# Editing a minibinder against RecX

The target is the regulatory protein RecX from a Bacteroidales bacterium, possibly a single domain of it. The binder is a helical miniprotein of 85 residues.

Target sequence: MANTTAGERMLYEEFLEKARRFCAYRDRCKKETADRLSQLGANRDLTAKILDTLLQEGFLDEQRFARAYARGKFEHNHWGRTRIKQELAFRQIDENTIAEALFEIDENKYLEVLNDIAAKKLKSLKEPSDFTARGKTAEHCIRKGFEPDLVWRVINKL

Starting binder: MSAEEVLNEFKDIAKEKFEKNGVFDSPVAFSYLMWFAMAFEEYLETGDKKNLDEIIEILKEKSKKNNDDLSIMAKYILEVYEKYQ

Here is the predicted structure of the unmutated complex.
């Protein structure tokens, strides 16, 4: 016989249903779901059990989350890969999952977006020196998350 | 010292000092190192110091700001540059 009380089973079912709805609204990672359960008052042991169930049910899938996150941030916010990697790492997504998600970003599209951002930024700057304008353009692109060596290759061809 | 030797020295310093201290993981700080290296290489190849003077003044300004990775990188670049001269 299980040692679980009716009260414990009711709490598990209540939190699990709330977590299912949270995950169904949009893709979530484990960290985000755990934080939400903690905010709702679930303890650590209960949270771990619910996360395991959500993973088994497919409500949580960290690969699916990482791919959607990377695609969304690149396509809509024009973030480069280093910034996307940093944000996924803060969400405790493992490094192999992050690398796979970033690899799915089309390289030609990635370069096209970088070229557009760099060209627009360079044109917008009112620096007395082309040398200084290019360096500030590089900083702008790098802060958006584009890799420094790639950024400088793009800028040097402008 | 040749331009290639100076550039290799800066790359070695960046790898040793900044990877160990975590600063090399700063893409912006690394970009300033690349930017300096380009100006320094130009000076060694052509004798034209204009761009090198510009980046040195920019680095001096950055070195006085917050104690972030960029200011730390700027201080190291300036220190090595002063020893080179």
């Amino acid at each position: 016989m299980a040692n679980t009380t009716a009260g414990e089973r009711m709490l598990y079912e209540e939190f699990l249903e709330k977590a299912r709805r949270f995950c169904a609204y949009r893709d979530r990672c484990k960290k985000e779901t755990a934080d939400r359960l903690s905010q709702l008052g679930a303890n650590r042991d209960l949270t771990a059990k619910i996360l395991d169930t959500l993973l088994q049910e497919g409500f949580l899938d960290e690969q699916r989350f990482a791919r959607a996150y990377a695609r969304g941030k690149f396509e809509h916010n024009h973030w480069g890969r280093t910034r996307i990697k940093q944000e996924l790492a803060f969400r405790q997504i493992d490094e192999n999952t992050i690398a796979e998600a970033l690899f799915e970003i089309d390289e030609n599209k990635y370069l096209e977006v970088l070229n557009d951002i760099a060209a627009k930024k360079l044109k917008s700057l009112k620096e007395p020196s082309d040398f200084t304008a290019r360096g500030k353009t590089a900083e702008h692109c790098i802060r958006k998350g584009f890799e420094p060596d790639l950024v400088w290759r793009v800028i040097n061809k402008l | 010292m040749s331009a290639e030797e100076v550039l290799n020295e800066f790359k070695d310093i960046a790898k040793e000092k900044f990877e160990k201290n975590g600063v090399f993981d700063s893409p912006v700080a690394f970009s300033y190192l690349m930017w300096f290296a380009m100006a320094f290489e130009e000076y060694l190849e052509t004798g034209d110091k204009k761009n090198l003077d510009e980046i040195i003044e920019i680095l001096k300004e950055k070195s006085k700001k917050n104690n972030d990775d960029l200011s730390i990188m700027a201080k190291y670049i300036l220190e090595v540059y002063e020893k080179y001269q």

The site is mostly helical. It offers the binder's second and third helices nonpolar surface at target F131, G135, P148 and W152, polar groups at S129 and T132, and charges at E139, R143 and D149. All structures and binding effects described here are computed, not measured. Each variant is built from and compared with the parent, the best design so far.

## S31→G + M34→Q

In binder helix 2, S31 hydrogen-bonds to target W152, and M34 lies against P148, D149 and W152. The variant is predicted to bind more tightly and becomes the parent. G31 bonds to W152 through its backbone, while Q34 retains P148 and W152 and adds a hydrogen bond to D149. Glycine may let the helix sit closer, and an amide suits a neighbouring carboxylate, but the edits' shares cannot be separated.

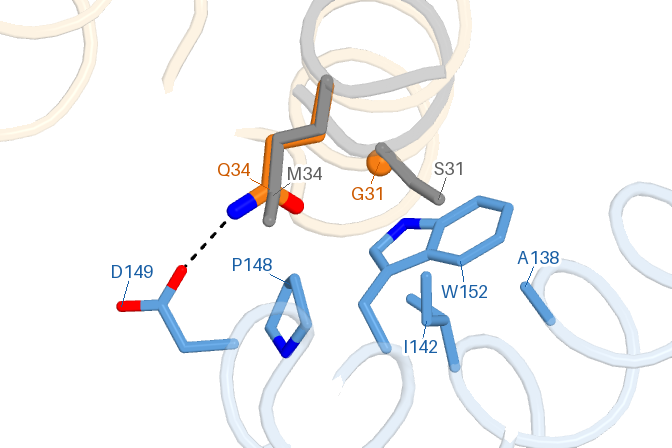
S31→G and M34→Q near target I142, P148, D149 and W152, with old side chains gray, new ones orange and target residues blue. Each close-up shows one of several predicted models, with close polar atoms joined by dashes; only those that persist from model to model count as bonds in the text.

## F24→V

Binder F24, early in helix 2, has no lasting contact with the target. Predicted binding is essentially unchanged, and the parent stays. Valine makes no lasting contact either, so the interface appears to neither gain nor lose.

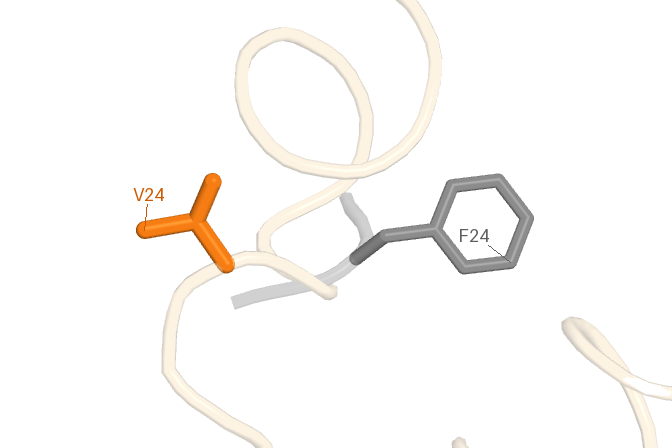
F24→V, with the old binder overlaid on the new pose and no target residue close enough to draw.

## F30→K + A39→V

Binder F30 rests against target P148, and A39 against F131. This variant is predicted to bind more weakly and is dropped. Both new residues keep those partners, and binder K62 gains a salt bridge to target E139. Lysine may cover proline less well than a ring does, or branched valine may fit poorly beside F131.

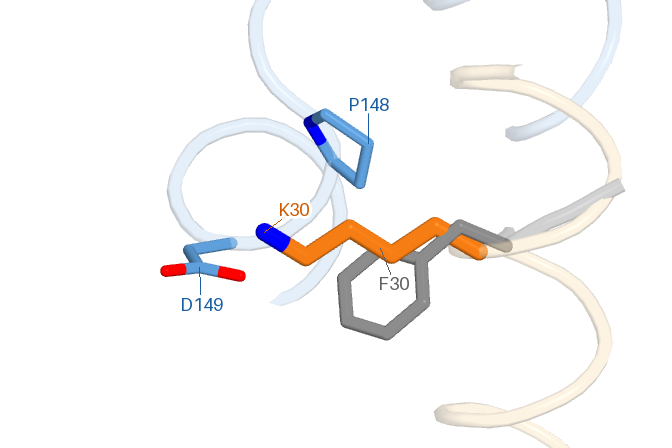
F30→K beside target P148 and D149.

## W35→F + A39→L + E54→K

Binder W35 spans target F131, T132, G135 and W152. A39 touches F131, as does E54 in helix 3, which also hydrogen-bonds to S129 and T132. The variant is predicted to bind much more weakly and is discarded. It cannot be placed reliably on the target. Shrinking the tryptophan, enlarging the alanine and reversing a charge all around F131 plausibly spoils the fit, though no single edit can be blamed.

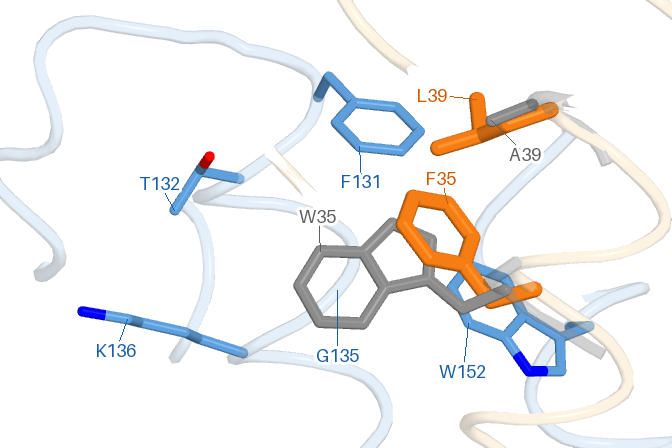
W35→F and A39→L overlaid on the parent's pose, near target F131, T132, G135 and W152.

## F30→D + E54→F

Binder F30 covers target P148, while E54 bonds to S129 and T132 and touches F131. The pair is predicted to bind more weakly, so the parent stands. D30 still meets P148 but brings a negative charge near target D149, a likely source of repulsion. F54 lies against F131 and T132 without the hydrogen bonds, and binder W35 gains a bond to the F131 backbone.

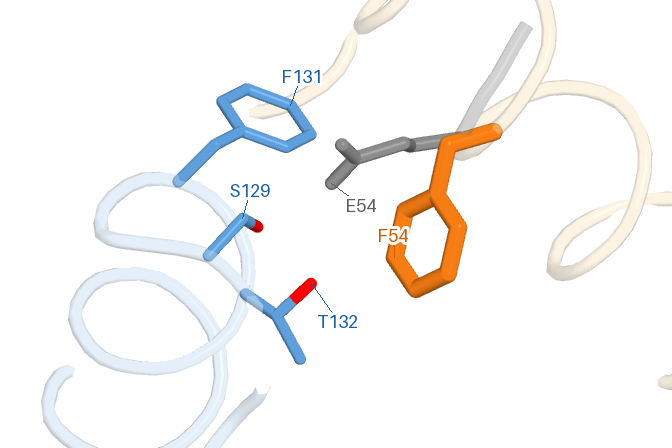
E54→F beside target S129, F131 and T132.

## N21→K + V23→T + G31→S

Binder loop residues N21 and V23 have no persistent target partners, whereas the G31 backbone bonds to W152. The variant is predicted to bind more weakly and is set aside. K21 and T23 find no partners, and S31 only grazes target I142 and W152. This fits the idea that a side chain at 31 hinders close approach, although the loop edits could contribute.

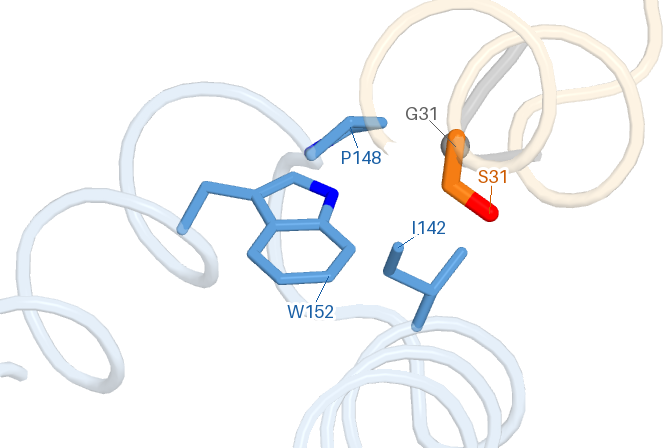
G31→S among target I142, P148 and W152.

## N51→H + E54→L

Binder N51 and E54 both touch target F131 from helix 3, and E54 also bonds to S129 and T132. Predicted binding stays about level, and the edits are not kept. H51 and L54 both contact F131, but the hydrogen bonds are gone. Those bonds may be worth little in competition with water, or the new side chains may compensate.

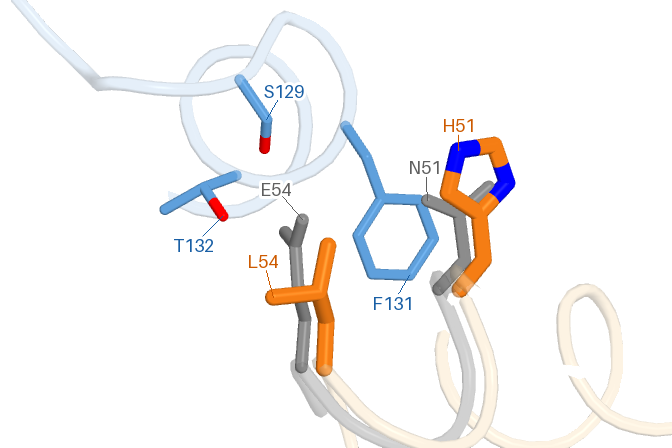
N51→H and E54→L near target S129, F131 and T132.

## F24→V + P27→D + F30→Y

Binder F24 has no regular target partner, while P27 and F30 both lean on target P148. Together the edits give a variant predicted to bind more tightly, and all are carried forward. V24 now nestles against target T82, R83 and R143, and its backbone bonds to Q86. D27 hydrogen-bonds to T82, both D27 and Y30 keep P148, and binder D25 gains a salt bridge to R143.

The interface has spread to another target helix. Since F24→V alone made no difference, any benefit from valine seems to depend on the accompanying edits, perhaps on D27 reaching T82.

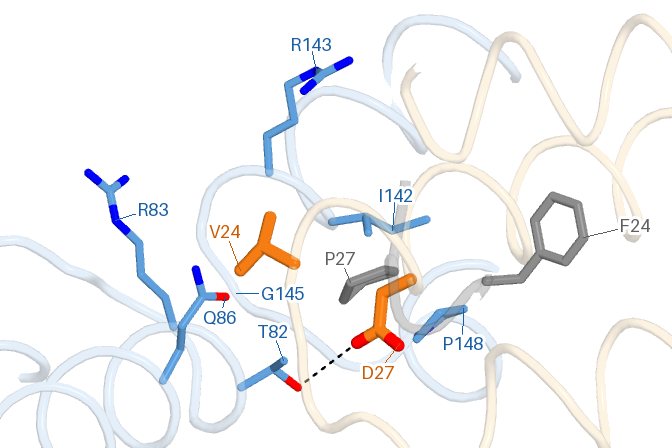
F24→V and P27→D near target T82, R83, Q86, R143 and P148, with the old binder overlaid on the new pose.

## Y32→E

Binder Y32 lies along target E139 and hydrogen-bonds to it. With this edit alone, the binder is predicted to bind much more weakly, and the parent is retained. E32 holds no contact, and binder E54 loses F131. Binder V28 and K62 pick up E139, evidently without making up the loss. The likely cost is removing the ring and putting one carboxylate near another.

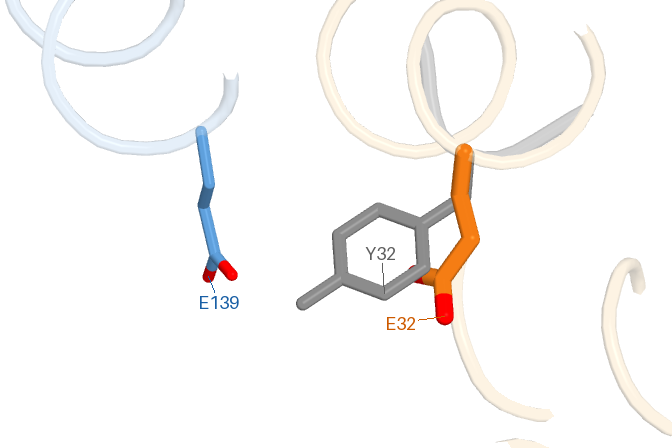
Y32→E beside target E139.

## V24→H

Binder V24 touches target T82, R83 and R143, with a backbone bond to Q86. The histidine variant is predicted to bind more weakly and is not kept. H24 engages only R143, bonding to its backbone, and the binder's D25 salt bridge disappears. A larger, more polar ring probably cannot settle where compact valine does.

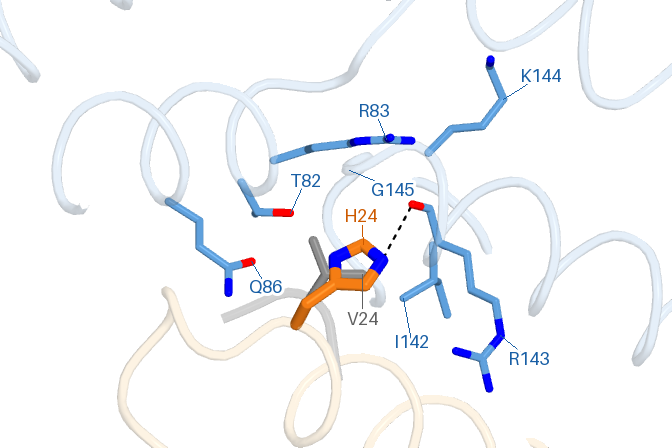
V24→H among target T82, R83, Q86 and R143.

## E19→Y

Binder E19 sits in the loop before helix 2 and has no sustained target contact. The variant is predicted to bind more tightly and takes over as parent. Y19 has no sustained contact either, so the contacts do not explain the gain. An indirect effect on loop shape or overall charge is possible.

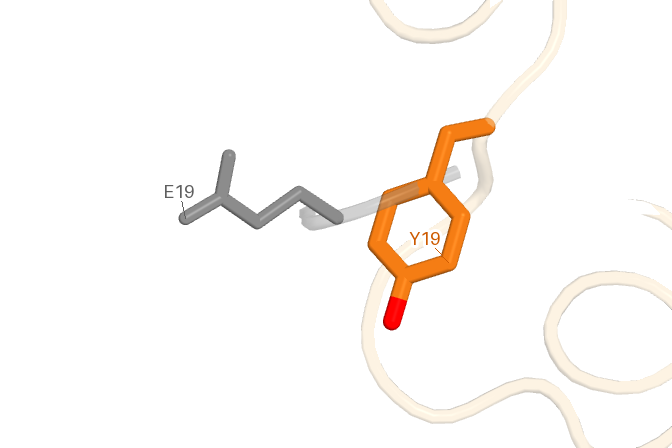
E19→Y, with the old binder overlaid on the new pose and no target residue near enough to show.

## Y30→E + Y32→R + N51→S

Binder Y30 touches target P148, Y32 bonds to and covers E139, and N51 meets F131. This combination is predicted to bind much more weakly and is dropped. No dependable pose emerges. Arginine could in principle pair with E139, but both interface tyrosines are lost and E30 may repel target D149.

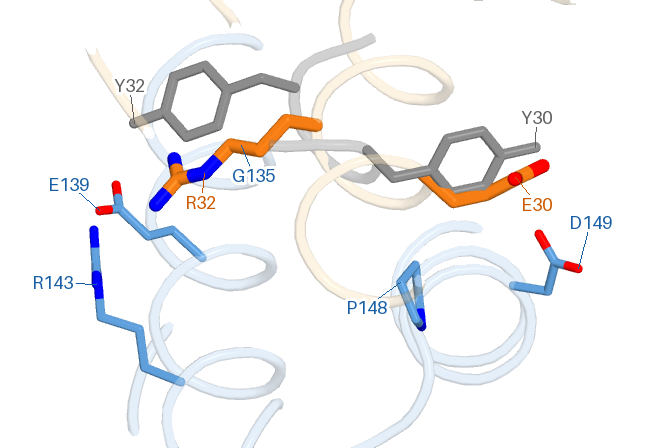
Y30→E and Y32→R overlaid on the parent's pose, near target E139, R143, P148 and D149.

## Y32→F

This edit removes the hydroxyl from binder Y32, which both contacts and hydrogen-bonds to target E139. Predicted binding hardly moves, and the parent keeps tyrosine. F32 still lies against E139 without the bond, suggesting that the ring matters more than the hydroxyl.

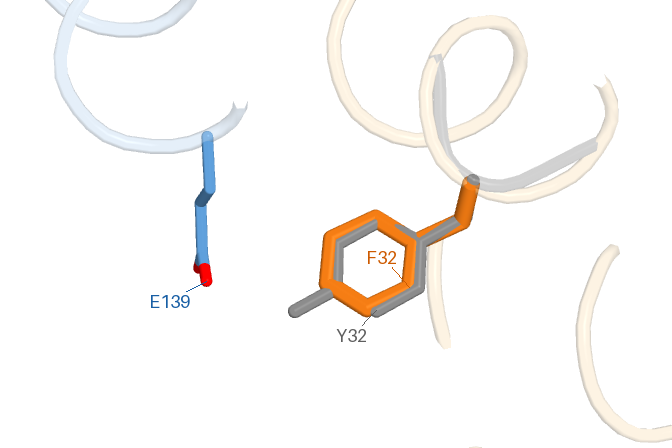
Y32→F beside target E139.

## Y32→T + Q34→N

Binder Y32 engages target E139, while Q34 touches P148 and W152 and bonds to D149. The variant is predicted to bind more weakly and is set aside. T32 loses E139, and N34 only brushes D149 and W152, so both are probably too short. Elsewhere in the binder, V24 loses its packing with Q86 and E54 loses F131. New contacts from V28 and K62 to E139, and from W35 to the F131 backbone, apparently do not compensate.

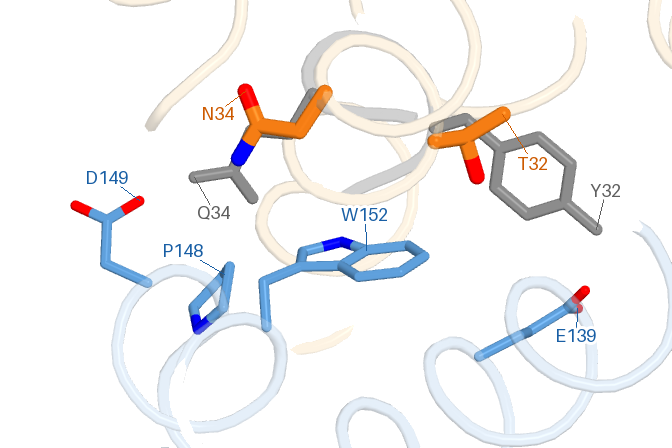
Y32→T and Q34→N near target E139, P148, D149 and W152.

## Q34→Y + L70→W

Binder Q34 sits against target P148 and W152 and bonds to D149, while L70 in helix 4 just grazes R143. The pair is predicted to bind much more weakly, leaving the parent in place. Y34 keeps the same neighbours without the bond, and W70 reaches E139, I142 and R143. However, binder V24 loses T82, R83 and Q86, and K62 pairs with E139 while approaching the like-charged R143. The added bulk may lever the binder away from the T82 helix.

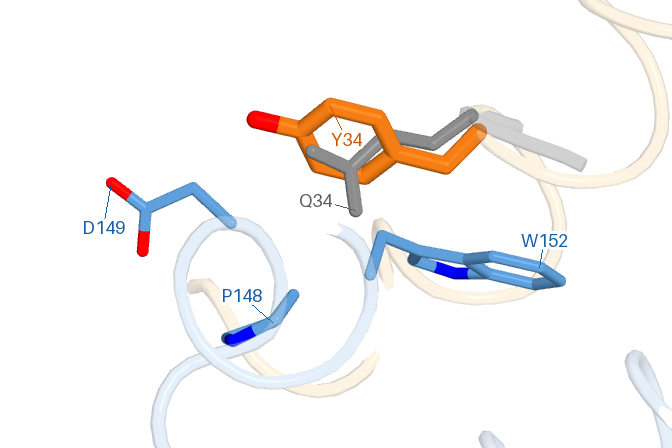
Q34→Y beside target P148, D149 and W152.

## G22→S + Q34→M + I55→V

Binder loop residue G22 skims target T82, K85 and Q86. Q34 touches P148 and W152 and bonds to D149, and I55 rests against F131. The variant is predicted to bind more weakly and is discarded. S22 skims only Q86, and M34 keeps its neighbours without the bond. V55 scarcely reaches F131, which binder E54 also loses. Thinner coverage of F131 is one plausible cause among these changes.

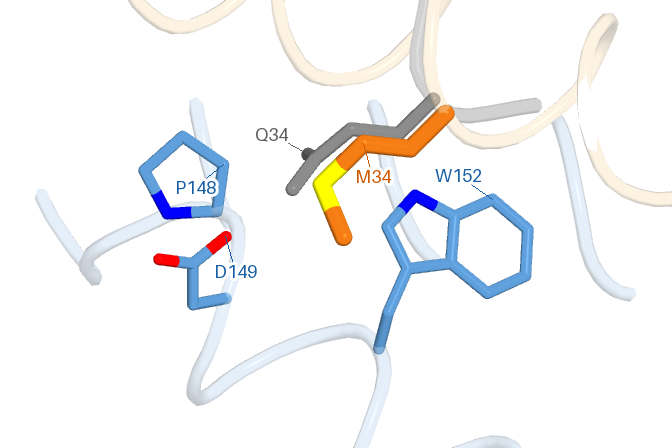
Q34→M beside target P148, D149 and W152.

## Q34→L

Binder Q34 bonds to target D149 while touching P148 and W152. With leucine, predicted binding is about the same, and the parent stays. L34 lies against P148, D149 and W152, and binder D27 and V28 add packing with T82 and E139, respectively. The D149 bond therefore looks replaceable by a good nonpolar fit.

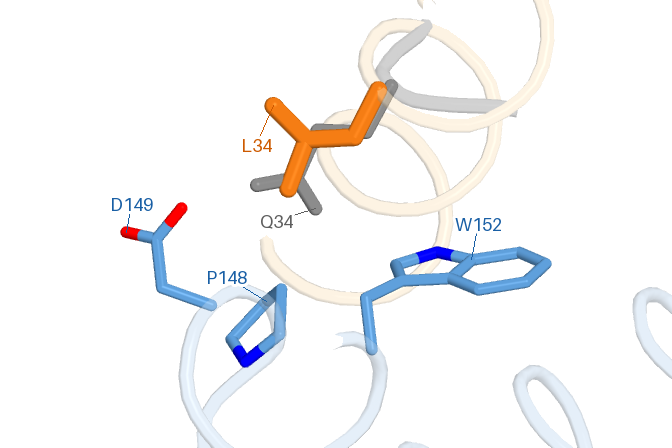
Q34→L beside target P148, D149 and W152.

## G31→E + N51→M + L70→F

The backbone of binder G31 bonds to target W152, N51 touches F131, and L70 lightly meets R143. The variant is predicted to bind much more weakly and is not kept. Its position on the target is too uncertain to assign contacts. Glutamate in glycine's tight space is a plausible cause, though bulk at 70 is also suspect.

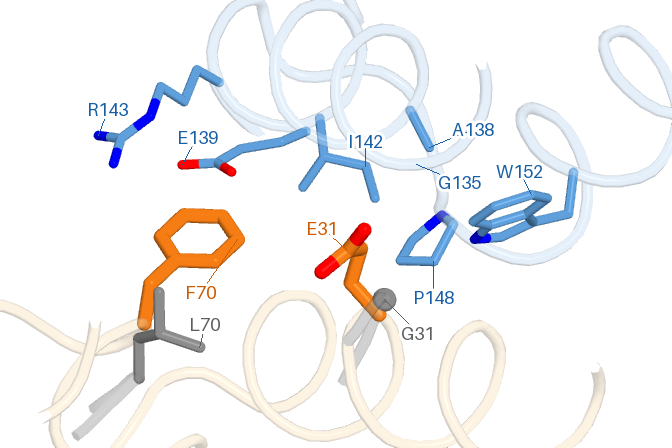
G31→E and L70→F overlaid on the parent's pose, near target E139, I142, R143, P148 and W152.

## The final design

The best design is the E19→Y variant, which also carries F24→V + P27→D + F30→Y + S31→G + M34→Q. It is predicted to bind much more tightly than the starting binder. Its modelled interface is confident and includes a hydrogen bond from binder N21 to target K85.

Final binder: MSAEEVLNEFKDIAKEKFYKNGVVDSDVAYGYLQWFAMAFEEYLETGDKKNLDEIIEILKEKSKKNNDDLSIMAKYILEVYEKYQ

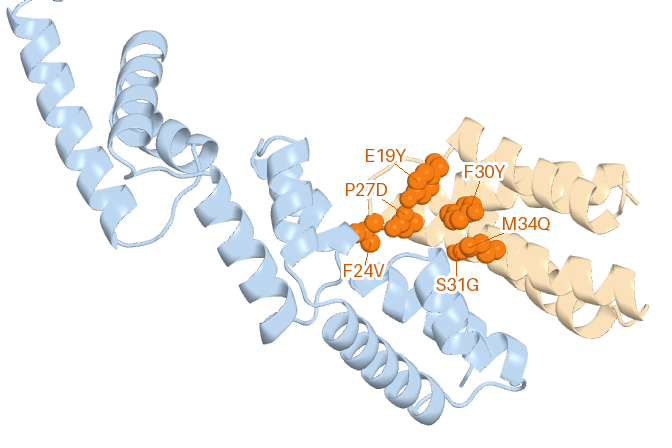
The final complex, with the target pale blue, the binder pale orange and side chains that differ from the start as orange spheres.

## What the target wants

The predictions favor a binder whose second helix lies close against target P148 and W152, with glycine at binder position 31 and an aromatic ring at 30. Position 32 needs a ring against target E139, either tyrosine or phenylalanine. Position 34 takes glutamine or leucine, suggesting that fit matters more than the D149 bond.

Around target F131, the favored designs keep binder W35, a small A39 and I55, although none was tested alone, and M38 stays against W152. Positions 51 and 54 tolerate histidine and leucine together. At the other end, the predictions favor compact V24 with D25 and D27, engaging target T82, R83, Q86 and R143. Binder Y19 helps for reasons the contacts do not reveal.

The clearest things to avoid are glutamate at 32 and histidine at 24, each predicted to weaken binding on its own. Combined edits also caution against charge at 30, a side chain at 31, short residues at 32 or 34, and large rings at 34 or 70.